The target is a nuclear transport factor 2 family protein from Thermoleophilia.

Target sequence: MGAHLDHIRSYYEALNTGDADLVASHFTDDATHFYTRLGPHRGREIADNAKWGVEVADGQWWMEHGIESGDEAVIEWTMTWRDPKSGEKRLNRGTEWFRLDADGKITEIRAYHHGDPKNPQGDLIGFDHEDRGYTMMKDWKPPR

Starting nanobody sequence: EVQLVESGGGLVQAGGSLRLSCVASGISVKKLKVAWYRQPPGNERDWVATISPKYSNYADSVKGRFTVSRDNAKNTLYLQMNSLEPEDTATYYCWDLLYDIWGQGTLVTVSS

The predicted pose of the binder on its target:
Amino acid sequence: MGAHLDHIRSYYEALNTGDADLVASHFTDDATHFYTRLGPHRGREIADNAKWGVEVADGQWWMEHGIESGDEAVIEWTMTWRDPKSGEKRLNRGTEWFRLDADGKITEIRAYHHGDPKNPQGDLIGFDHEDRGYTMMKDWKPPR
Amino acid sequence: EVQLVESGGGLVQAGGSLRLSCVASGISVKKLKVAWYRQPPGNERDWVATISPKYSNYADSVKGRFTVSRDNAKNTLYLQMNSLEPEDTATYYCWDLLYDIWGQGTLVTVSS
């Protein structure tokens, strides 16, 4: 695994702690995280959003696979979370593209989420996620 | 069940102000991340602003003129729109990230 993928794995591990200072240490002060369904988060807002997801919904991110080239990397991820009203367990899949600077800090994240309400998890049709070693709902052990 | 209802739209002269409301039911607004969108006539919905527990973000076209806020006692989110321009004419929607729920929209018309 290359140095960028190692750093990104550390970033995902930090997200899961809910420690905004630790998360913020992985990216530049002006780093920007773009989404398909929200306006972007910049700098410290990225870390605060991660903390919100952990606190409100027991959010956890799983880095499934990744490749890197030059100052870019792309990750397949799984996210698990709990509906804060009903307690129902949820799972989503997607991808994130990263740019990094010469010092190895994250400068840009582009998050691509599935938007089809008929497939809210975003599972690939005909793809055996479990057999291929992807995270399944049963693998999630909420922090409490 | 979680619902969002917008209100406060209307006709206003350029340079004027309006405050839109987004009333939530079925969950406390303290737990929500809500975005305001607008749909100009004949166009797609554009992101306007997002309100989260610790911060607010704005589209460049509205920064400095629009402000989002929250009243937990009324379970209501607000969009304060100042220095309105004809280009701000649109139906305004609030949208909740967690439940992927839209309000019905409220029309704002800014006359020149």

All structures and effects on binding described here are computed estimates, and none has been tested in the lab.

The first design makes the replacement G26F in the nanobody's CDR1 (numbering is sequential along each chain). Gly26 hydrogen bonds through its backbone to the target's Lys85. Predicted affinity stays about the same. Phenylalanine keeps that bond and adds no contact, which suggests that the backbone does the work here. The starting sequence remains the template, the best design so far, on which each new one is built.

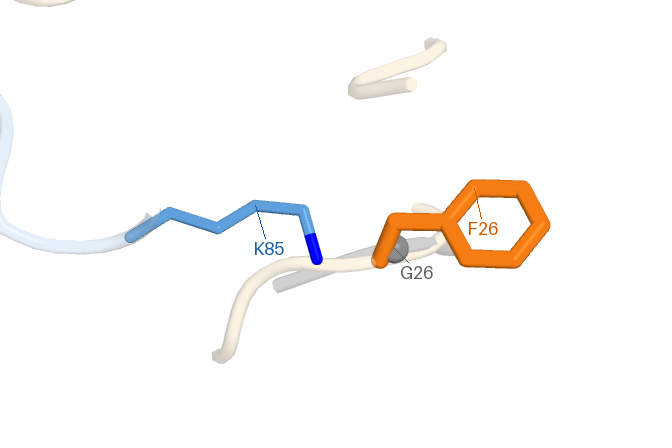
G26F beside the target's Lys85, with the old side chain in gray, the new one in orange and target residues in blue. The close-ups each come from a single predicted structure, whose polar contacts are dashed; the text counts only contacts that most of the models share.

L98V changes a CDR3 leucine that rests against the target's Trp81 and Pro84. This design scores below the template and is set aside. The model no longer places the nanobody with confidence, perhaps because valine, though still hydrophobic, is too short to reach those rings.

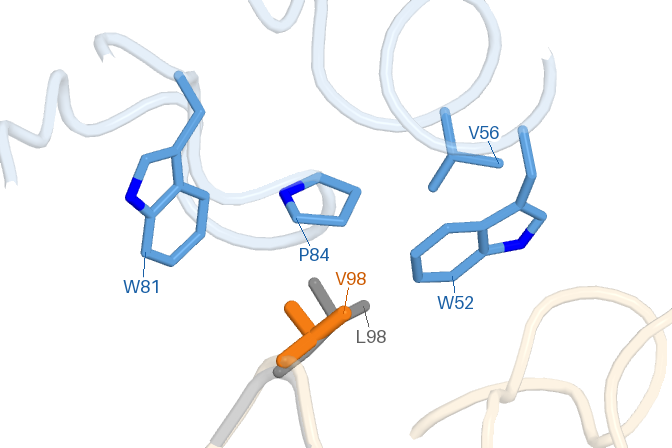
L98V with the target's Trp52, Val56, Trp81 and Pro84.

In CDR1, K33V replaces a lysine that lies against the target's Leu38 and Trp52 and hydrogen bonds to its His41 and Asn49. The change is predicted to be harmless, but brings no gain and is not kept. Valine retains only the Trp52 contact, so the lysine's hydrogen bonds appear dispensable.

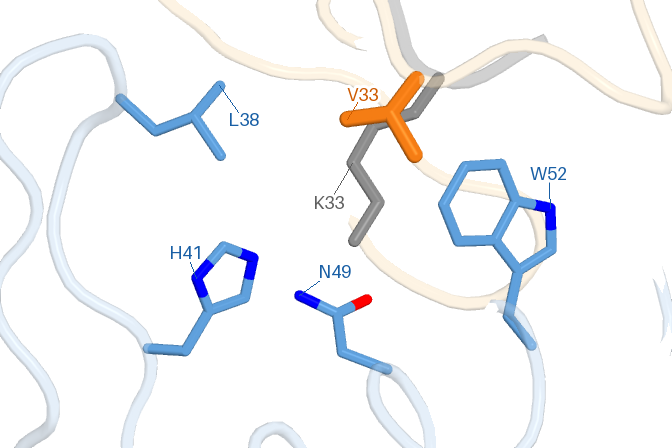
K33V with the target's Leu38, His41, Asn49 and Trp52.

Asp100 in CDR3 forms a salt bridge with the target's Arg37, and D100Q removes its charge. Predicted affinity is essentially unchanged, and the template stands. Glutamine hydrogen bonds to the same arginine, so a neutral polar partner seems to suffice, even as the nanobody's Lys33 and Leu97 each lose a hydrophobic contact.

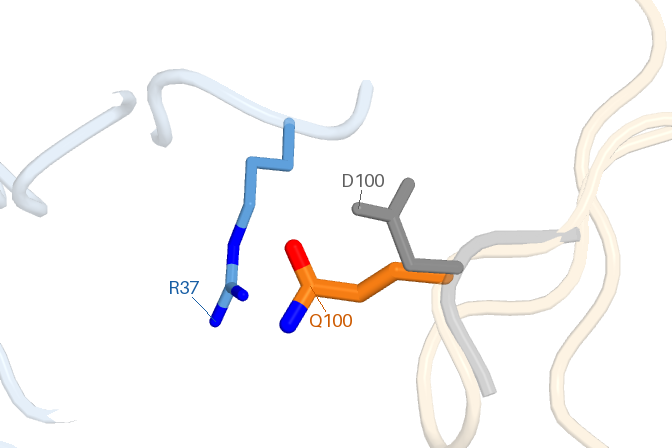
D100Q next to the target's Arg37.

Next is S52N, at a CDR2 serine with no consistent contact with the target. The replacement is expected to enhance affinity, and this design becomes the template. Asparagine reaches the target's Trp52. Nearby, the nanobody's Lys54 gains contact with that tryptophan and a salt bridge to Glu55, while its Tyr55 meets the target's Asn49. A snugger fit of CDR2 against this helix probably outweighs the loss of Leu97's contact with the tryptophan.

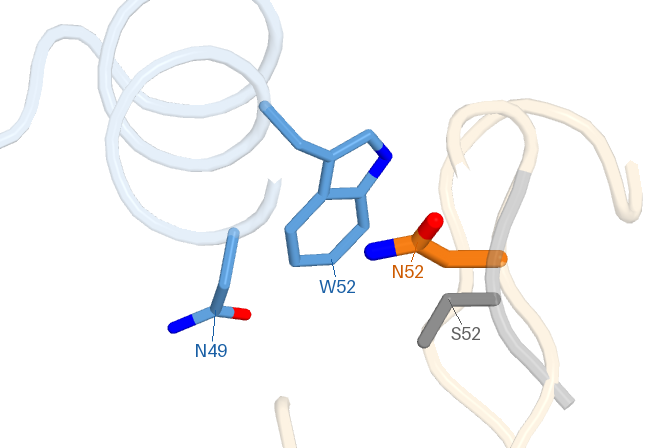
S52N with the target's Asn49 and Trp52.

Y99K alters a CDR3 tyrosine that touches the target's Asp83 and Pro84 and hydrogen bonds to Asp83 and the backbone of Lys85. Predicted affinity decreases sharply, so tyrosine stays. No reliable binding pose emerges. A lysine might seem a natural partner for aspartate, but it gives up the flat ring and may bring positive charge too close to the target's Lys85.

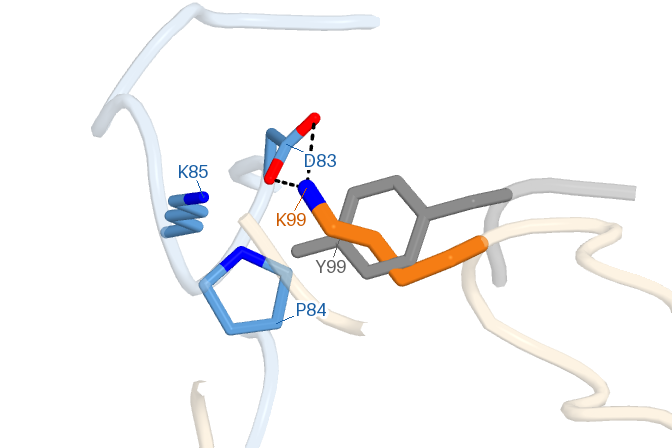
Y99K with the target's Asp83, Pro84 and Lys85.

L98G removes the side chain of Leu98, which in the current template sits against the target's Trp52 and Pro84. The design is far inferior by the score and is dropped. As with valine, the model cannot settle on a pose. Both results suggest that this pocket needs leucine's hydrophobic bulk, and glycine may also loosen the loop.

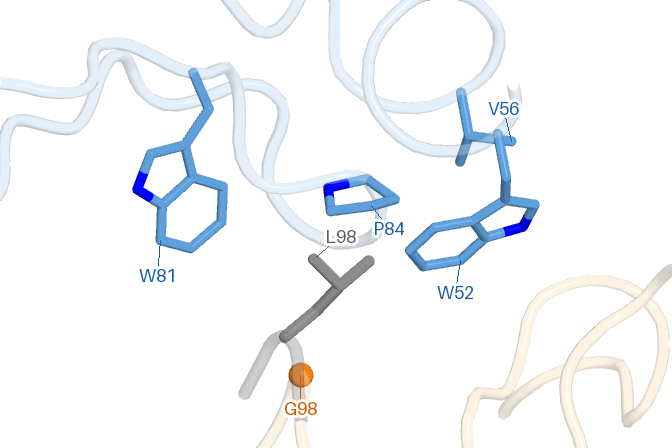
L98G with the target's Trp52, Val56, Trp81 and Pro84.

In L32D, the residue replaced is a CDR1 leucine that only grazes the target's Trp52. The change is predicted to be harmful and is rejected. Aspartate makes equally little contact, but the surroundings shift. The nanobody's Asn52 and Lys54 leave the tryptophan as its Lys31 and Leu97 engage it, Gly26 loses its hydrogen bond, and Lys63 nears the target's similarly charged Arg42. Leucine may therefore matter mainly for supporting the loops.

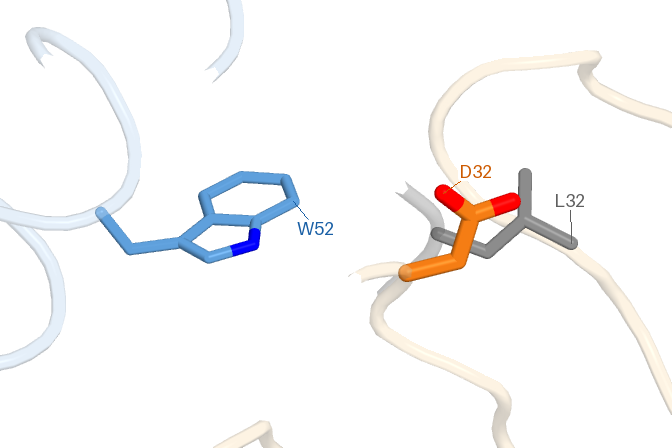
L32D near the target's Trp52.

L97F puts an aromatic ring in CDR3, where Leu97 now just brushes the target's Leu38. Predicted affinity increases, making this the new template. Phenylalanine sits firmly against Leu38, probably filling hydrophobic space that leucine left open. The nanobody's Lys33 loses its hydrogen bond to the target's His41, apparently at little cost.

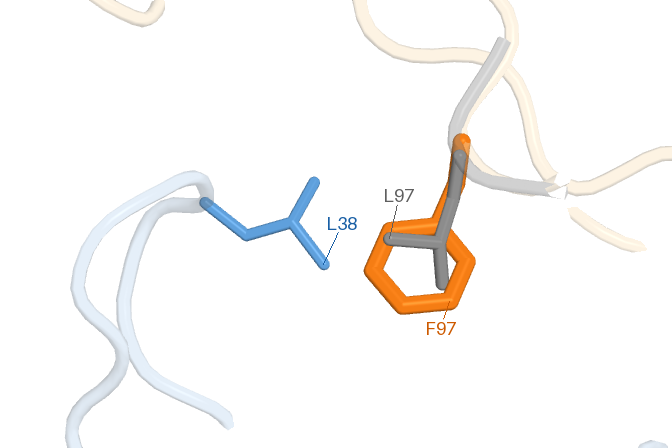
L97F beside the target's Leu38.

Three CDR1 lysines change together in K30E, K31L and K33R. Lys30 is at the fringe of the target's Trp52 and Val56, Lys31 touches Val56 and Pro84, and Lys33 contacts Leu38 and Trp52 while hydrogen bonding to Asn49. The combination is expected to reduce affinity and is not adopted. Glu30 stays peripheral, Leu31 keeps only Val56, and Arg33 repeats the lysine's contacts. CDR2 gains polar bonds, but its Asn52 comes away from the target's Trp52. These mixed changes do not single out a cause.

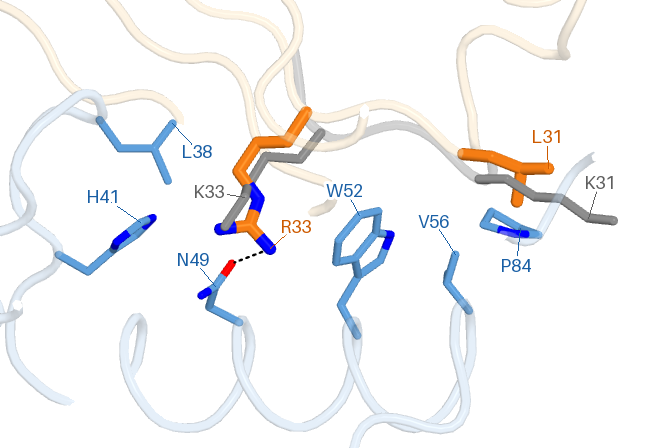
K33R and K31L with the target's Leu38, His41, Asn49, Trp52, Val56 and Pro84.

Another design combines K31L, K54F and Y99H, one in each CDR. Lys31 touches the target's Val56 and Pro84, and Tyr99 engages its Asp83, Pro84 and Lys85. Lys54 lies along the target's Asp48, Lys51 and Trp52, pairing with Glu55 but facing a like charge in Lys51. The design scores above the template and takes its place, with all three replacements.

Phe54 spreads over the target's Lys51, Trp52 and Glu55, trading the salt bridge for a ring contact free of charge repulsion. Leu31 keeps Val56 and makes a backbone hydrogen bond to Trp52, which the nanobody's Phe97 now also reaches. His99 preserves the bond to Asp83. Better enclosure of the tryptophan is a plausible explanation, though no single replacement can be credited.

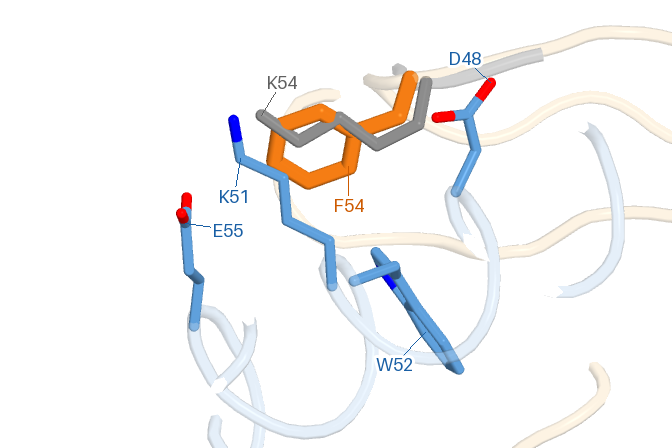
K54F with the target's Asp48, Lys51, Trp52 and Glu55.

W95Q, F97Y and H99Q all fall in CDR3. Trp95 rests on the target's Arg37 and Leu38, Phe97 spans Leu38 and Trp52, and His99 hydrogen bonds to Asp83. Together they are predicted to be very harmful, and none is kept. Gln95 makes no lasting contact, Tyr97 touches Arg37 and Leu38 but not Trp52, and Gln99 retains the Asp83 bond. Lost aromatic packing is the likely cost, although the three effects cannot be separated.

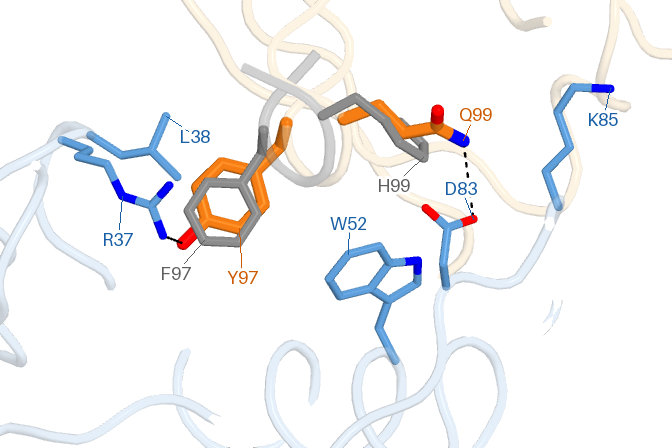
F97Y and H99Q with the target's Arg37, Leu38, Trp52, Asp83 and Lys85.

The next design joins K33I with two reversions, F54K and F97L. Lys33 hydrogen bonds to the target's Asn49, and all three old residues touch its Trp52, with Phe54 also covering Lys51 and Glu55 and Phe97 covering Leu38. It scores far below the template and is discarded. Ile33 keeps only Trp52, Lys54 regains its salt bridge, and Leu97 scarcely reaches Leu38. The nanobody's Leu31 also loses its backbone bond, and Val2 leaves the target's Lys85. Since valine was tolerated at position 33 earlier, removing the two rings is the more probable cause.

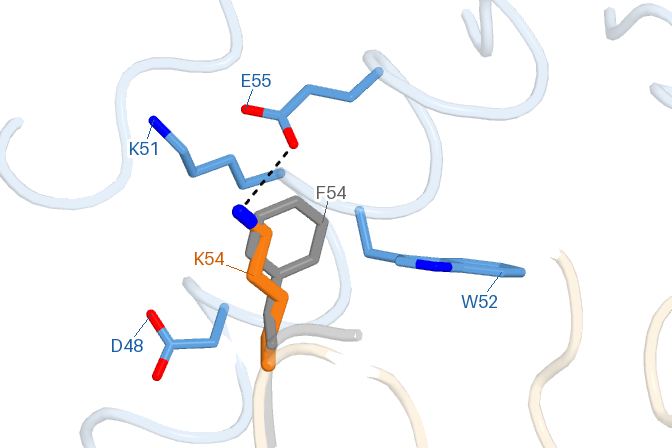
F54K with the target's Asp48, Lys51, Trp52 and Glu55.

I27V, L98P and D100S span CDR1 and CDR3. Ile27 leans on the target's Lys85, Leu98 nestles among Trp52, Trp81 and Pro84, and Asp100 pairs with Arg37. Predicted affinity falls steeply, leaving the template as it is. The model finds no convincing pose. Proline at position 98 is a natural suspect, given the other results there, but the accompanying replacements may contribute.

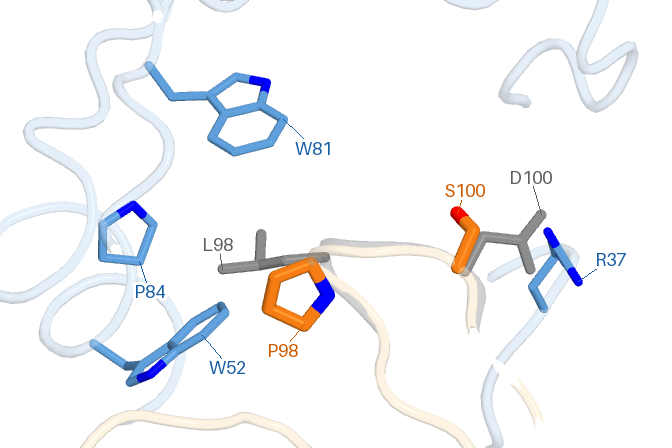
L98P and D100S, laid onto the template's pose, with the target's Arg37, Trp52, Trp81 and Pro84.

I27P, on its own, replaces the CDR1 isoleucine that touches the target's Lys85. It is expected to reduce affinity greatly and is not retained. The binding pose again becomes uncertain. One lost contact hardly explains so much, and proline's constrained backbone may distort the loop.

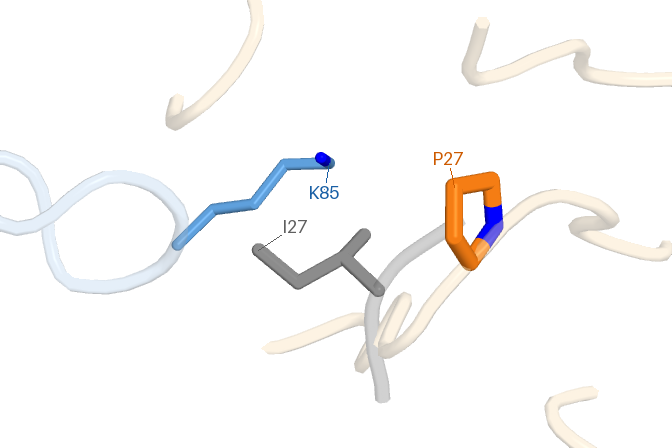
I27P, laid onto the template's pose, near the target's Lys85.

The best design overall carries K31L, S52N, K54F, L97F and Y99H. It scores far above the starting nanobody, and its modeled interface is moderately confident.

Final sequence: EVQLVESGGGLVQAGGSLRLSCVASGISVKLLKVAWYRQPPGNERDWVATINPFYSNYADSVKGRFTVSRDNAKNTLYLQMNSLEPEDTATYYCWDFLHDIWGQGTLVTVSS

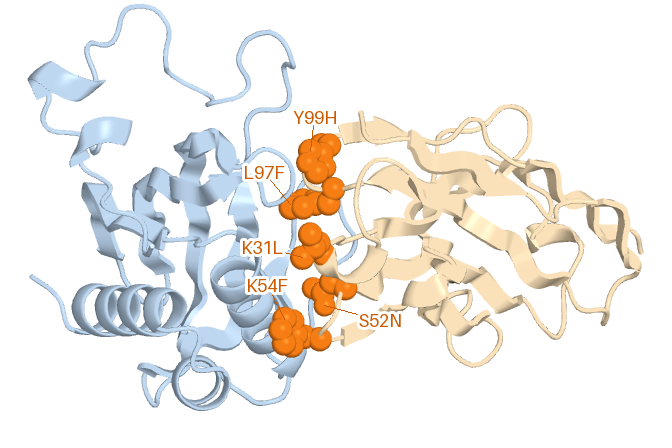
The final complex, with the target in pale blue, the nanobody in pale orange and side chains that differ from the start as orange spheres.

For this target, the predictions favor a binder that surrounds Trp52 and covers the neighboring Leu38 with largely hydrophobic side chains. On the nanobody, that means leucine at 98, phenylalanine at 97 and asparagine at 52, each supported by single replacements. Phenylalanine at 54, leucine at 31 and tryptophan at 95 also fit, though the evidence comes from combined changes. Position 99 appears to suit a ring that can hydrogen bond to the target's Asp83, such as tyrosine or histidine. The nanobody's Tyr37, Trp47, Tyr55 and Asn57 contact the target from Arg37 through Asn49, but were never varied.

Some polar contacts look negotiable, since valine at 33 and glutamine at 100 leave predicted affinity about level. The predictions argue against shortening Leu98, stripping the aromatic rings from the interface, or placing lysine at 99, aspartate at 32 or proline at 27.